# Antibody Fv substitutions against a Eubacteriales 3-hydroxyacyl-[acyl-carrier-protein] dehydratase

Target dehydratase: MLNKEQIMEILPHRPPMLLVDEILEMDEEHAVGTLHLTGDEFFFQGHFPGNPIMPAVFRLEALAQVGGVALLSIPEFKGKTAVYTGIDKAKFRAMAKPGDTLRLEVRFVKRRGPMAVAEGVAWVGDQKAAEAEIKCMVIMD

Starting Fv, with VH and VL each numbered sequentially: VH: QVQLQQSRAELARPGASVKMSCKASGYNFERGTIQWVKQRPGQALEWIGYISPYFDYAKNNQKFKDKATLTADKSSSTAYMQLSSLTSDDSAVYYCARVDDYHIYWGQGTTLTVSS VL: DIVLTQSPAILSVTPGDSVSLSCRASQSINNHLHWYQQRSHESPRLLITYANTLASGIPSRFSGNGSGTDFTLNINSVETEDFGMYFCQQSGTLPLTFGGGTKLEIK

A model of the two together, with the target as the first chain:
């Protein structure tokens, strides 16, 4: 398990864009993280007045951050930055609201050098709040 | 209630294969992983690996990579472990377990006896 | 592989005693240490997760501490239902590994 401070040692992200609270499990091909929604997160402002709902794109961002921790933990990528190169097959079924905790699961299906493809699923309880295939690249200096 | 119901005890001969089951209920089977653990009498538990039903992805302990094959059937909410090329060292109780965020739920165990 | 060494192997006590069980890891696992109880002919039961977090439904007489390589399970005022085996397990590095166990038995 990695806490938020340990995650910041791996990811360049900082509040308010650092979304993931914990990494529960991680290896080179699979990672699991959590995000508890307090309602104070910046993305609830205006989304929507009187009816706070986590924007779908930030559910994908949370998945990408979990994948980023696993990817940037690989020794050759340590200290680098990962960026998106594509998002495919995104689906959003259940909503995520203040008080919810997202379980964020990611599996890498392909890696070729600094390029990676991962499948992700975000859960609120037993319901899928997001699914996608996320493509990314580690910026090598 | 989360429950993992494992298949009944197996008796097998050396060199054979067996396939055990772990039927999950009380939660969405696609959420999380099913872990497999071996316990020989009087010995420490050994981690065999896990299966992720959503991703259809298995990760094995290197020690068991040629011994155990982990699969899942989402339509029946059942995880499977096949043990091949059985020897007396494979005689043990095998547990499946569901690991959720901060919770773990164990099956009741399946006893395998390998004898001539 | 990370080796977990538990001590003592056997701990004989009278109900009401307070006890501590030790688990030592062969290398640092930060706080990725979990404690289980296993009674005869039963599945393991999670007591403590991440070194010091009490699992749901576990009595407060159980507590855990430690980080890095040295970890302790404490049982304050042992009850008759507490006799059995206790294992530590690490999740800091794959493969997951377990300690050899400490048997808590009645004196």
């Amino acid at each position: 398990m990695l806490n938020k401070e340990q995650i910041m040692e791996i990811l360049p992200h900082r509040p308010p864009m650092l979304l993931v609270d914990e990494i529960l499990e991680m290896d080179e091909e699979h990672a699991v993280g959590t995000l508890h929604l307090t309602g104070d997160e910046f993305f609830f402002q205006g989304h929507f007045p009187g009816n706070p709902i986590m924007p779908a794109v930030f559910r994908l961002e949370a998945l990408a951050q979990v994948g980023g921790v696993a990817l940037l933990s690989i020794p050759e990528f340590k200290g680098k930055t990962a960026v998106y190169t594509g998002i495919d097959k995104a689906k959003f079924r259940a909503m995520a609201k203040p008080g919810d905790t997202l379980r964020l699961e990611v599996r890498f299906v392909k890696r070729r050098g600094p390029m990676a493809v991962a499948e992700g699923v975000a859960w609120v309880g037993d319901q899928k709040a997001a699914e996608a295939e996320i493509k990314c690249m580690v910026i090598m200096d | 209630q989360v429950q993992l119901q494992q298949s009944r005890a197996e008796l097998a001969r050396p060199g054979a294969s067996v396939k055990m089951s772990c039927k999950a209920s009380g939660y969405n089977f696609e959420r999380g992983t099913i872990q497999w653990v071996k316990q020989r009498p009087g010995q420490a538990l050994e981690w065999i690996g896990y299966i992720s039903p959503y991703f259809d992805y298995a990760k094995n302990n290197q020690k068991f990579k040629d011994k155990a094959t982990l699969t899942a059937d989402k339509s029946s909410s059942t995880a499977y472990m096949q043990l091949s090329s059985l020897t007396s060292d494979d005689s043990a109780v095998y547990y499946c377990a569901r690991v959720d965020d901060y919770h773990i739920y164990w099956g009741q165990g399946t006893t395998l006896t390998v004898s001539s | 592989d990370i080796v977990l060494t538990q001590s003592p192997a056997i701990l004989s006590v009278t109900p009401g005693d307070s006890v501590s069980l030790s688990c030592r890891a062969s290398q640092s696992i930060n706080n990725h240490l979990h404690w289980y109880q296993q009674r005869s002919h039963e599945s393991p039961r999670l007591l403590i997760t991440y070194a010091n977090t009490l699992a749901s439904g576990i009595p407060s007489r159980f507590s855990g501490n430690g980080s890095g390589t040295d970890f302790t399970l404490n049982i304050n005022s042992v009850e008759t239902e507490d006799f059995g085996m206790y294992f530590c397990q690490q999740s800091g590095t794959l493969p997951l590994t377990f300690g050899g166990g400490t048997k808590l038995e009645i004196k």

All structures and binding effects described here come from computation, not from experiment.

## VH Y54D

With VH Y54D, computed binding goes down sharply. VH Tyr54 lies against target Val121, Lys128 and Glu131 and hydrogen-bonds to Glu131, whereas the mutant cannot be placed reliably on the target. Aspartate probably fails to cover the valine and brings a negative charge toward the glutamate.

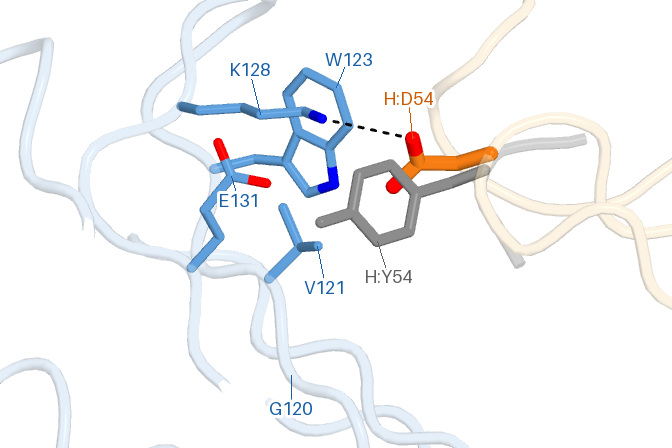
VH Y54D near target Val121, Lys128 and Glu131, with the old side chain gray, the new one orange and target residues blue. Dashes in these pictures mark polar contacts in a single prediction; the discussion ignores those that don't recur across predictions.

## VH D100Y + VL L94R

Computed binding goes down for VH D100Y + VL L94R. In CDR-L3, arginine replaces a leucine contact with target Asp27 by salt bridges to Glu25 and Asp27. VH position 100 only grazes target Arg103 as either residue. These contacts do not explain the loss, and neither substitution is tested alone.

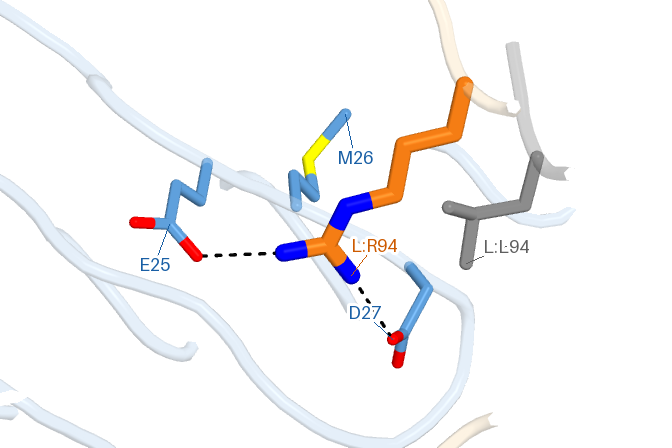
VL L94R beside target Glu25, Met26 and Asp27.

## VH D101N + VL L96Y

VH D101N + VL L96Y makes computed binding go up, and this mutant becomes the best design so far. In CDR-H3, VH Asp101 forms a salt bridge with target Arg103. Asparagine hydrogen-bonds to that arginine and also rests against target Leu24, while VH Asp100 takes over the salt bridge. VL Tyr96 brushes target Glu25, where leucine has no stable contact. A neutral amide may sit more easily beside Leu24, but the gain belongs to the pair.

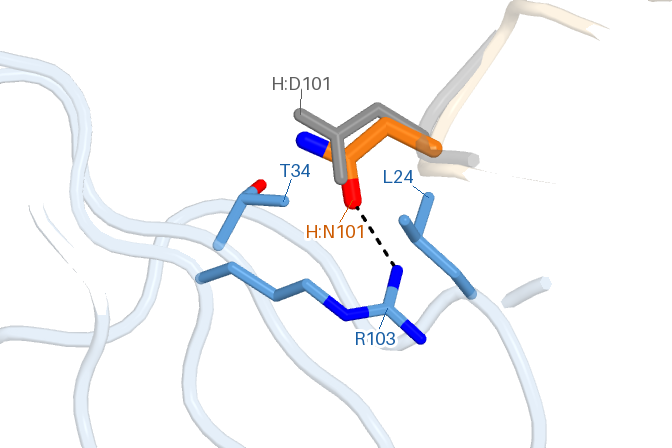
VH D101N among target Leu24, Thr34 and Arg103.

## VH G32N + VH D100N

Combining VH G32N + VH D100N sends computed binding far down. VH Gly32 lightly touches target Arg103 and Glu105, and asparagine retains only the marginal Arg103 contact. Neutralizing VH Asp100 removes its salt bridge to Arg103, and VH Glu30 loses its own to target Lys128. Lost charge pairing and crowding in CDR-H1 are both plausible causes.

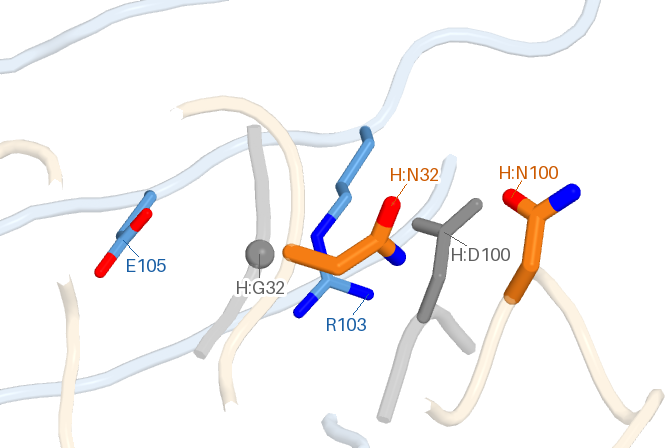
VH G32N + VH D100N near target Arg103 and Glu105.

## VH F55W

A large drop in computed binding follows VH F55W. VH Phe55, in CDR-H2, nestles among target His30, Glu105, Val106, Arg107, Glu119 and Val121. Tryptophan adds a hydrogen bond to Glu105 but loses His30 and Val106, and neighboring contacts rearrange. The larger ring appears to fit this site poorly.

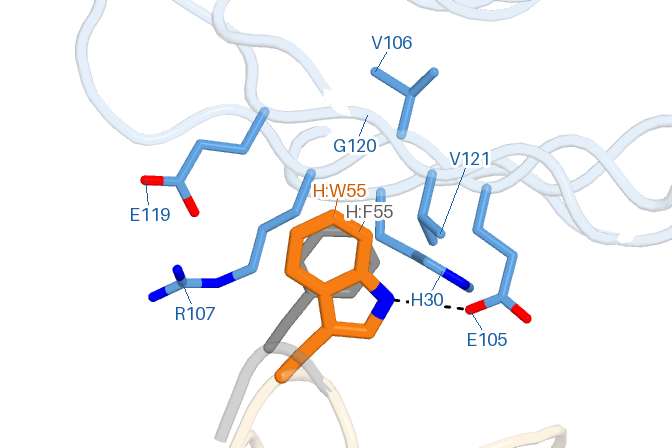
VH F55W at the site formed by target His30, Glu105, Val106, Arg107, Glu119 and Val121.

## VH Y54M + VH Y57Q

Computed binding falls steeply with VH Y54M + VH Y57Q, and no dependable bound arrangement emerges. The mutant gives up both the VH Tyr54 contacts and those of VH Tyr57, which hydrogen-bonds to target Glu29 and lies along Glu29, His30 and Arg107. Flexible side chains may be poor replacements for these flat rings, although their separate effects are unresolved.

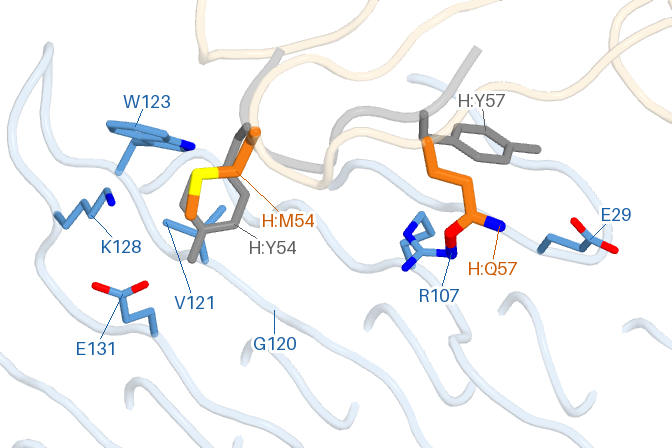
VH Y54M + VH Y57Q with target Glu29, Arg107, Val121, Lys128 and Glu131.

## VH F55Q

VH F55Q takes computed binding down by a wide margin. The model no longer settles on a placement, so no new contacts can be assigned. Glutamine lacks the nonpolar face that phenylalanine presents to target Val106, Val121 and their neighbors. Together with the tryptophan result, this suggests a need for an aromatic ring of limited size.

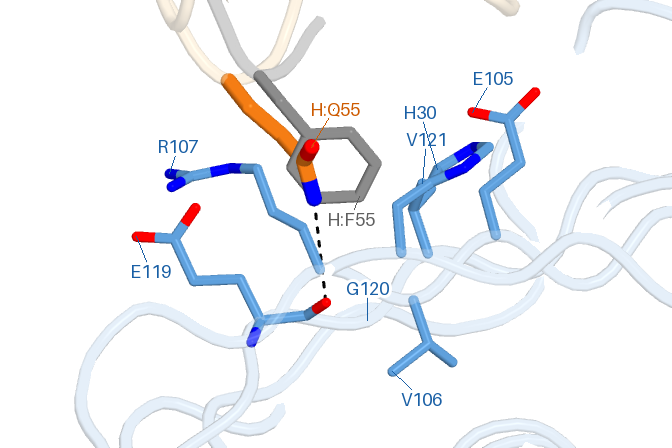
VH F55Q facing target His30, Glu105, Val106, Arg107, Glu119 and Val121.

## VH Y27N + VH Y57H

VH Y27N + VH Y57H leaves computed binding about level, and the pair is not kept. VH position 27 only skims target Asp126 before and after. VH His57 stays against target Glu29 and Arg107 but loses the Glu29 hydrogen bond and the His30 contact. A smaller ring may suffice here, unless the substitutions offset each other.

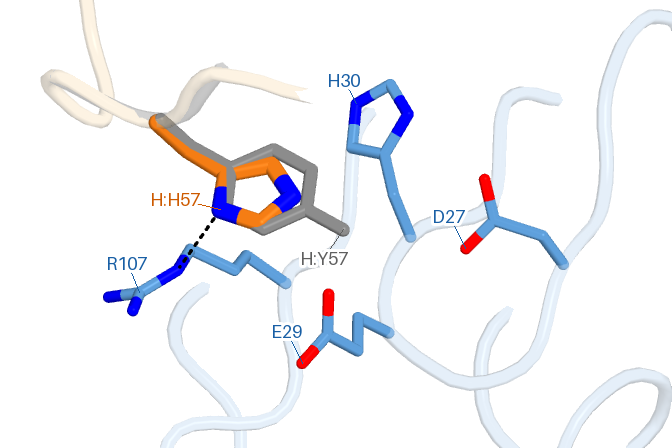
VH Y57H near target Asp27, Glu29, His30 and Arg107.

## VL H32N

Computed binding goes up strongly with VL H32N, which is carried into the best design so far. In CDR-L1, VL His32 presses against target Met1 and hydrogen-bonds to its backbone. Asparagine keeps the bond with less bulk, and VL Tyr50 gains contact with target Leu24. The compact amide may let VL settle more closely, though these modest changes do not fully explain so large a gain.

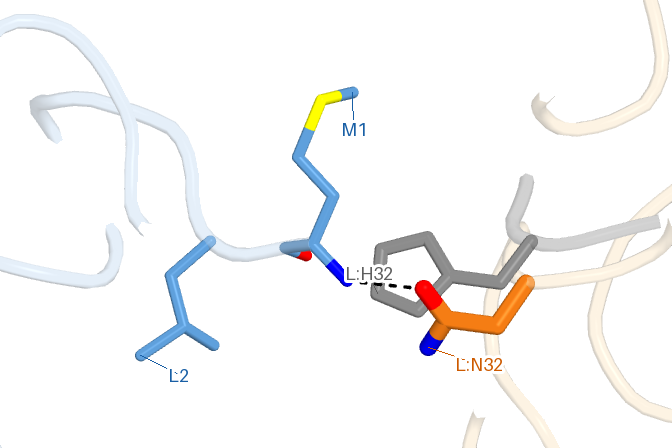
VL H32N beside target Met1 and Leu2.

## VL N32I

Under VL N32I, computed binding goes down markedly. Isoleucine cannot make the side-chain hydrogen bond to the target Met1 backbone and hardly reaches that residue. VL Asn31 picks up a bond to this backbone, evidently without making up the loss. The position seems to favor a small polar side chain.

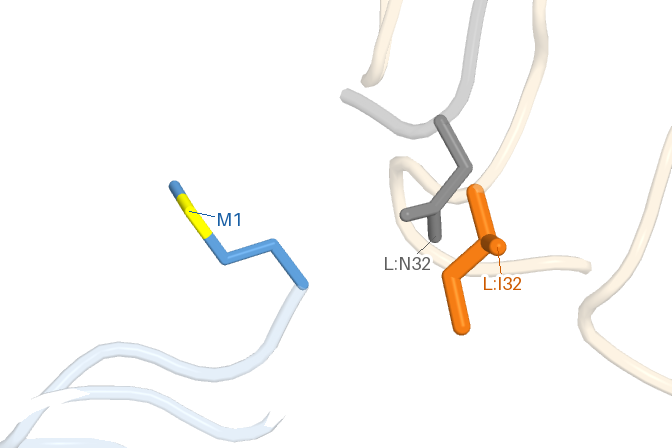
VL N32I next to target Met1.

## VH N28H

Computed binding holds roughly steady with VH N28H, so asparagine stays. Both residues contact target Trp123 and Asp126 and bond to Asp126 through their own backbone. Histidine loses the hydrogen bond to the Asp126 backbone, which therefore appears dispensable.

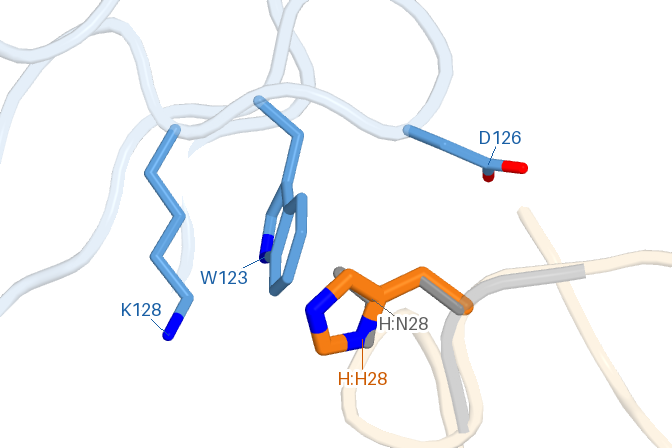
VH N28H near target Trp123, Asp126 and Lys128.

## VH S52A

VH S52A has little effect on computed binding and is not retained. Serine is in faint contact with target Glu105, and alanine with His30. Nearby, VH Tyr57 switches its hydrogen bond from target Glu29 to Asp27. The serine hydroxyl seems to contribute little.

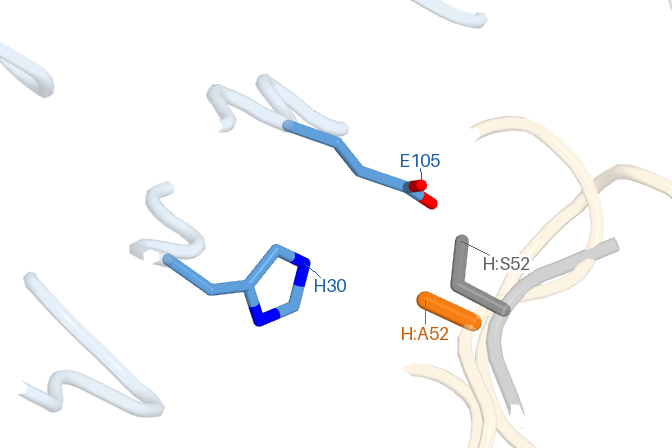
VH S52A with target His30 and Glu105.

## VH Y50R

With VH Y50R, computed binding goes up, giving a new best design so far. VH Tyr50 hydrogen-bonds to target His30, whereas arginine forms salt bridges with Glu25 and Asp27. VH Thr33 also gains a hydrogen bond to Glu25, and VH Tyr57 moves its bond from Glu29 to Asp27. A long, positive side chain likely complements this acidic strand better than a phenol does.

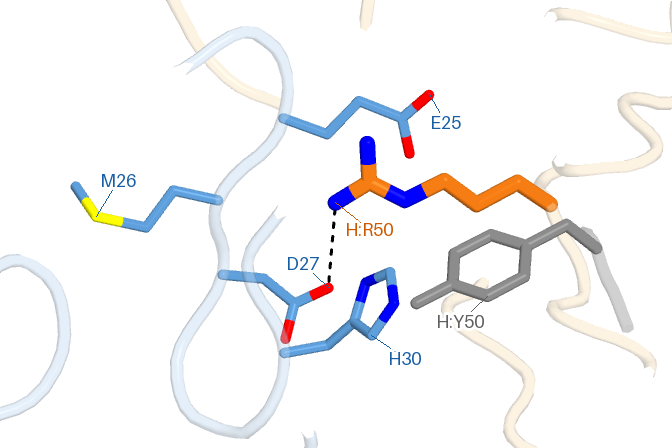
VH Y50R facing target Glu25, Met26, Asp27 and His30.

## VH G32E

Computed binding goes down when VH G32E is introduced. Glutamate lies against target Arg103, which glycine only grazes, but forms no salt bridge. Meanwhile VH Asp100 and VH Asn101 lose their bonds to Arg103, and VH Tyr102 leaves target Leu24. The added side chain probably disturbs the CDR-H3 network, in line with the earlier mutant containing VH G32N.

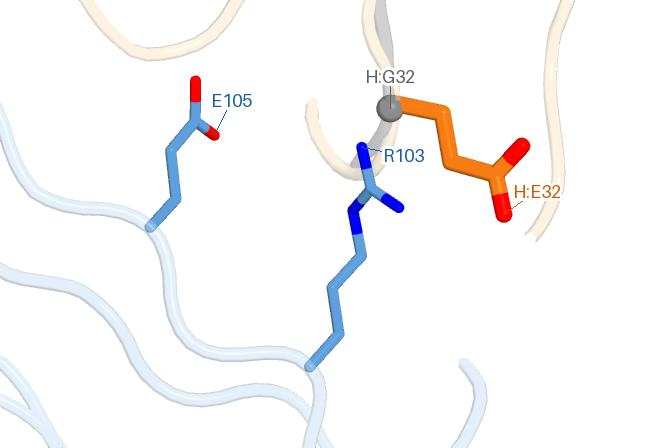
VH G32E near target Arg103 and Glu105.

## VH N101F + VH Y102F

For VH N101F + VH Y102F, computed binding moves down. VH Phe101 spreads over target Leu24, Thr34, Thr101 and Arg103 but gives up the hydrogen bond to Arg103. VH Tyr102 hydrogen-bonds to target Glu22 and contacts Leu24, while phenylalanine keeps only a slight touch on Glu22. Broader nonpolar contact apparently does not repay the lost polar bonds, though neither substitution is isolated.

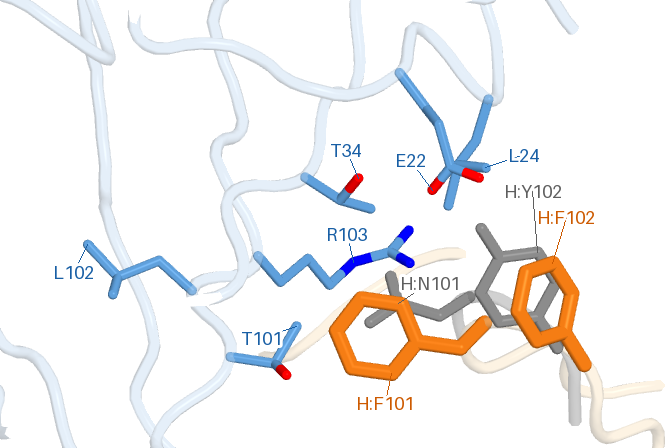
VH N101F + VH Y102F among target Glu22, Leu24, Thr34, Thr101 and Arg103.

## Final design

The best design overall carries VH Y50R + VH D101N + VL H32N + VL L96Y. Its computed binding is far above that of the starting Fv, and its interface is modelled with confidence.

Final sequence: VH: QVQLQQSRAELARPGASVKMSCKASGYNFERGTIQWVKQRPGQALEWIGRISPYFDYAKNNQKFKDKATLTADKSSSTAYMQLSSLTSDDSAVYYCARVDNYHIYWGQGTTLTVSS VL: DIVLTQSPAILSVTPGDSVSLSCRASQSINNNLHWYQQRSHESPRLLITYANTLASGIPSRFSGNGSGTDFTLNINSVETEDFGMYFCQQSGTLPYTFGGGTKLEIK

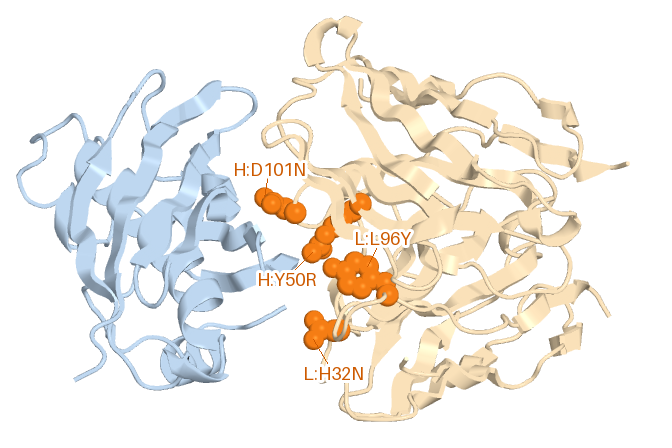
The final complex, with the target pale blue, the binder pale orange and side chains that differ from the start as orange spheres.

## What the predictions favor

The predictions favor aromatic CDR-H2 residues on the target's strands: tyrosine at VH 54 against Val121 and Glu131, and phenylalanine at VH 55 between His30 and Glu119. Arginine at VH 50 suits target Glu25 and Asp27. Around target Arg103, Leu24 and Glu22, the preferred set is VH Asp100, Asn101 and Tyr102, although these positions were changed only in pairs. Target Met1 is best met by a small hydrogen-bonding residue, asparagine, at VL 32. VH 28 and VH 52 tolerate the modest changes tried.

The substitutions to avoid are aspartate at VH 54, tryptophan or glutamine at VH 55, isoleucine at VL 32 and, probably, added bulk at VH Gly32. New salt bridges or wider contact alone do not ensure better predicted binding, especially when existing bonds are lost.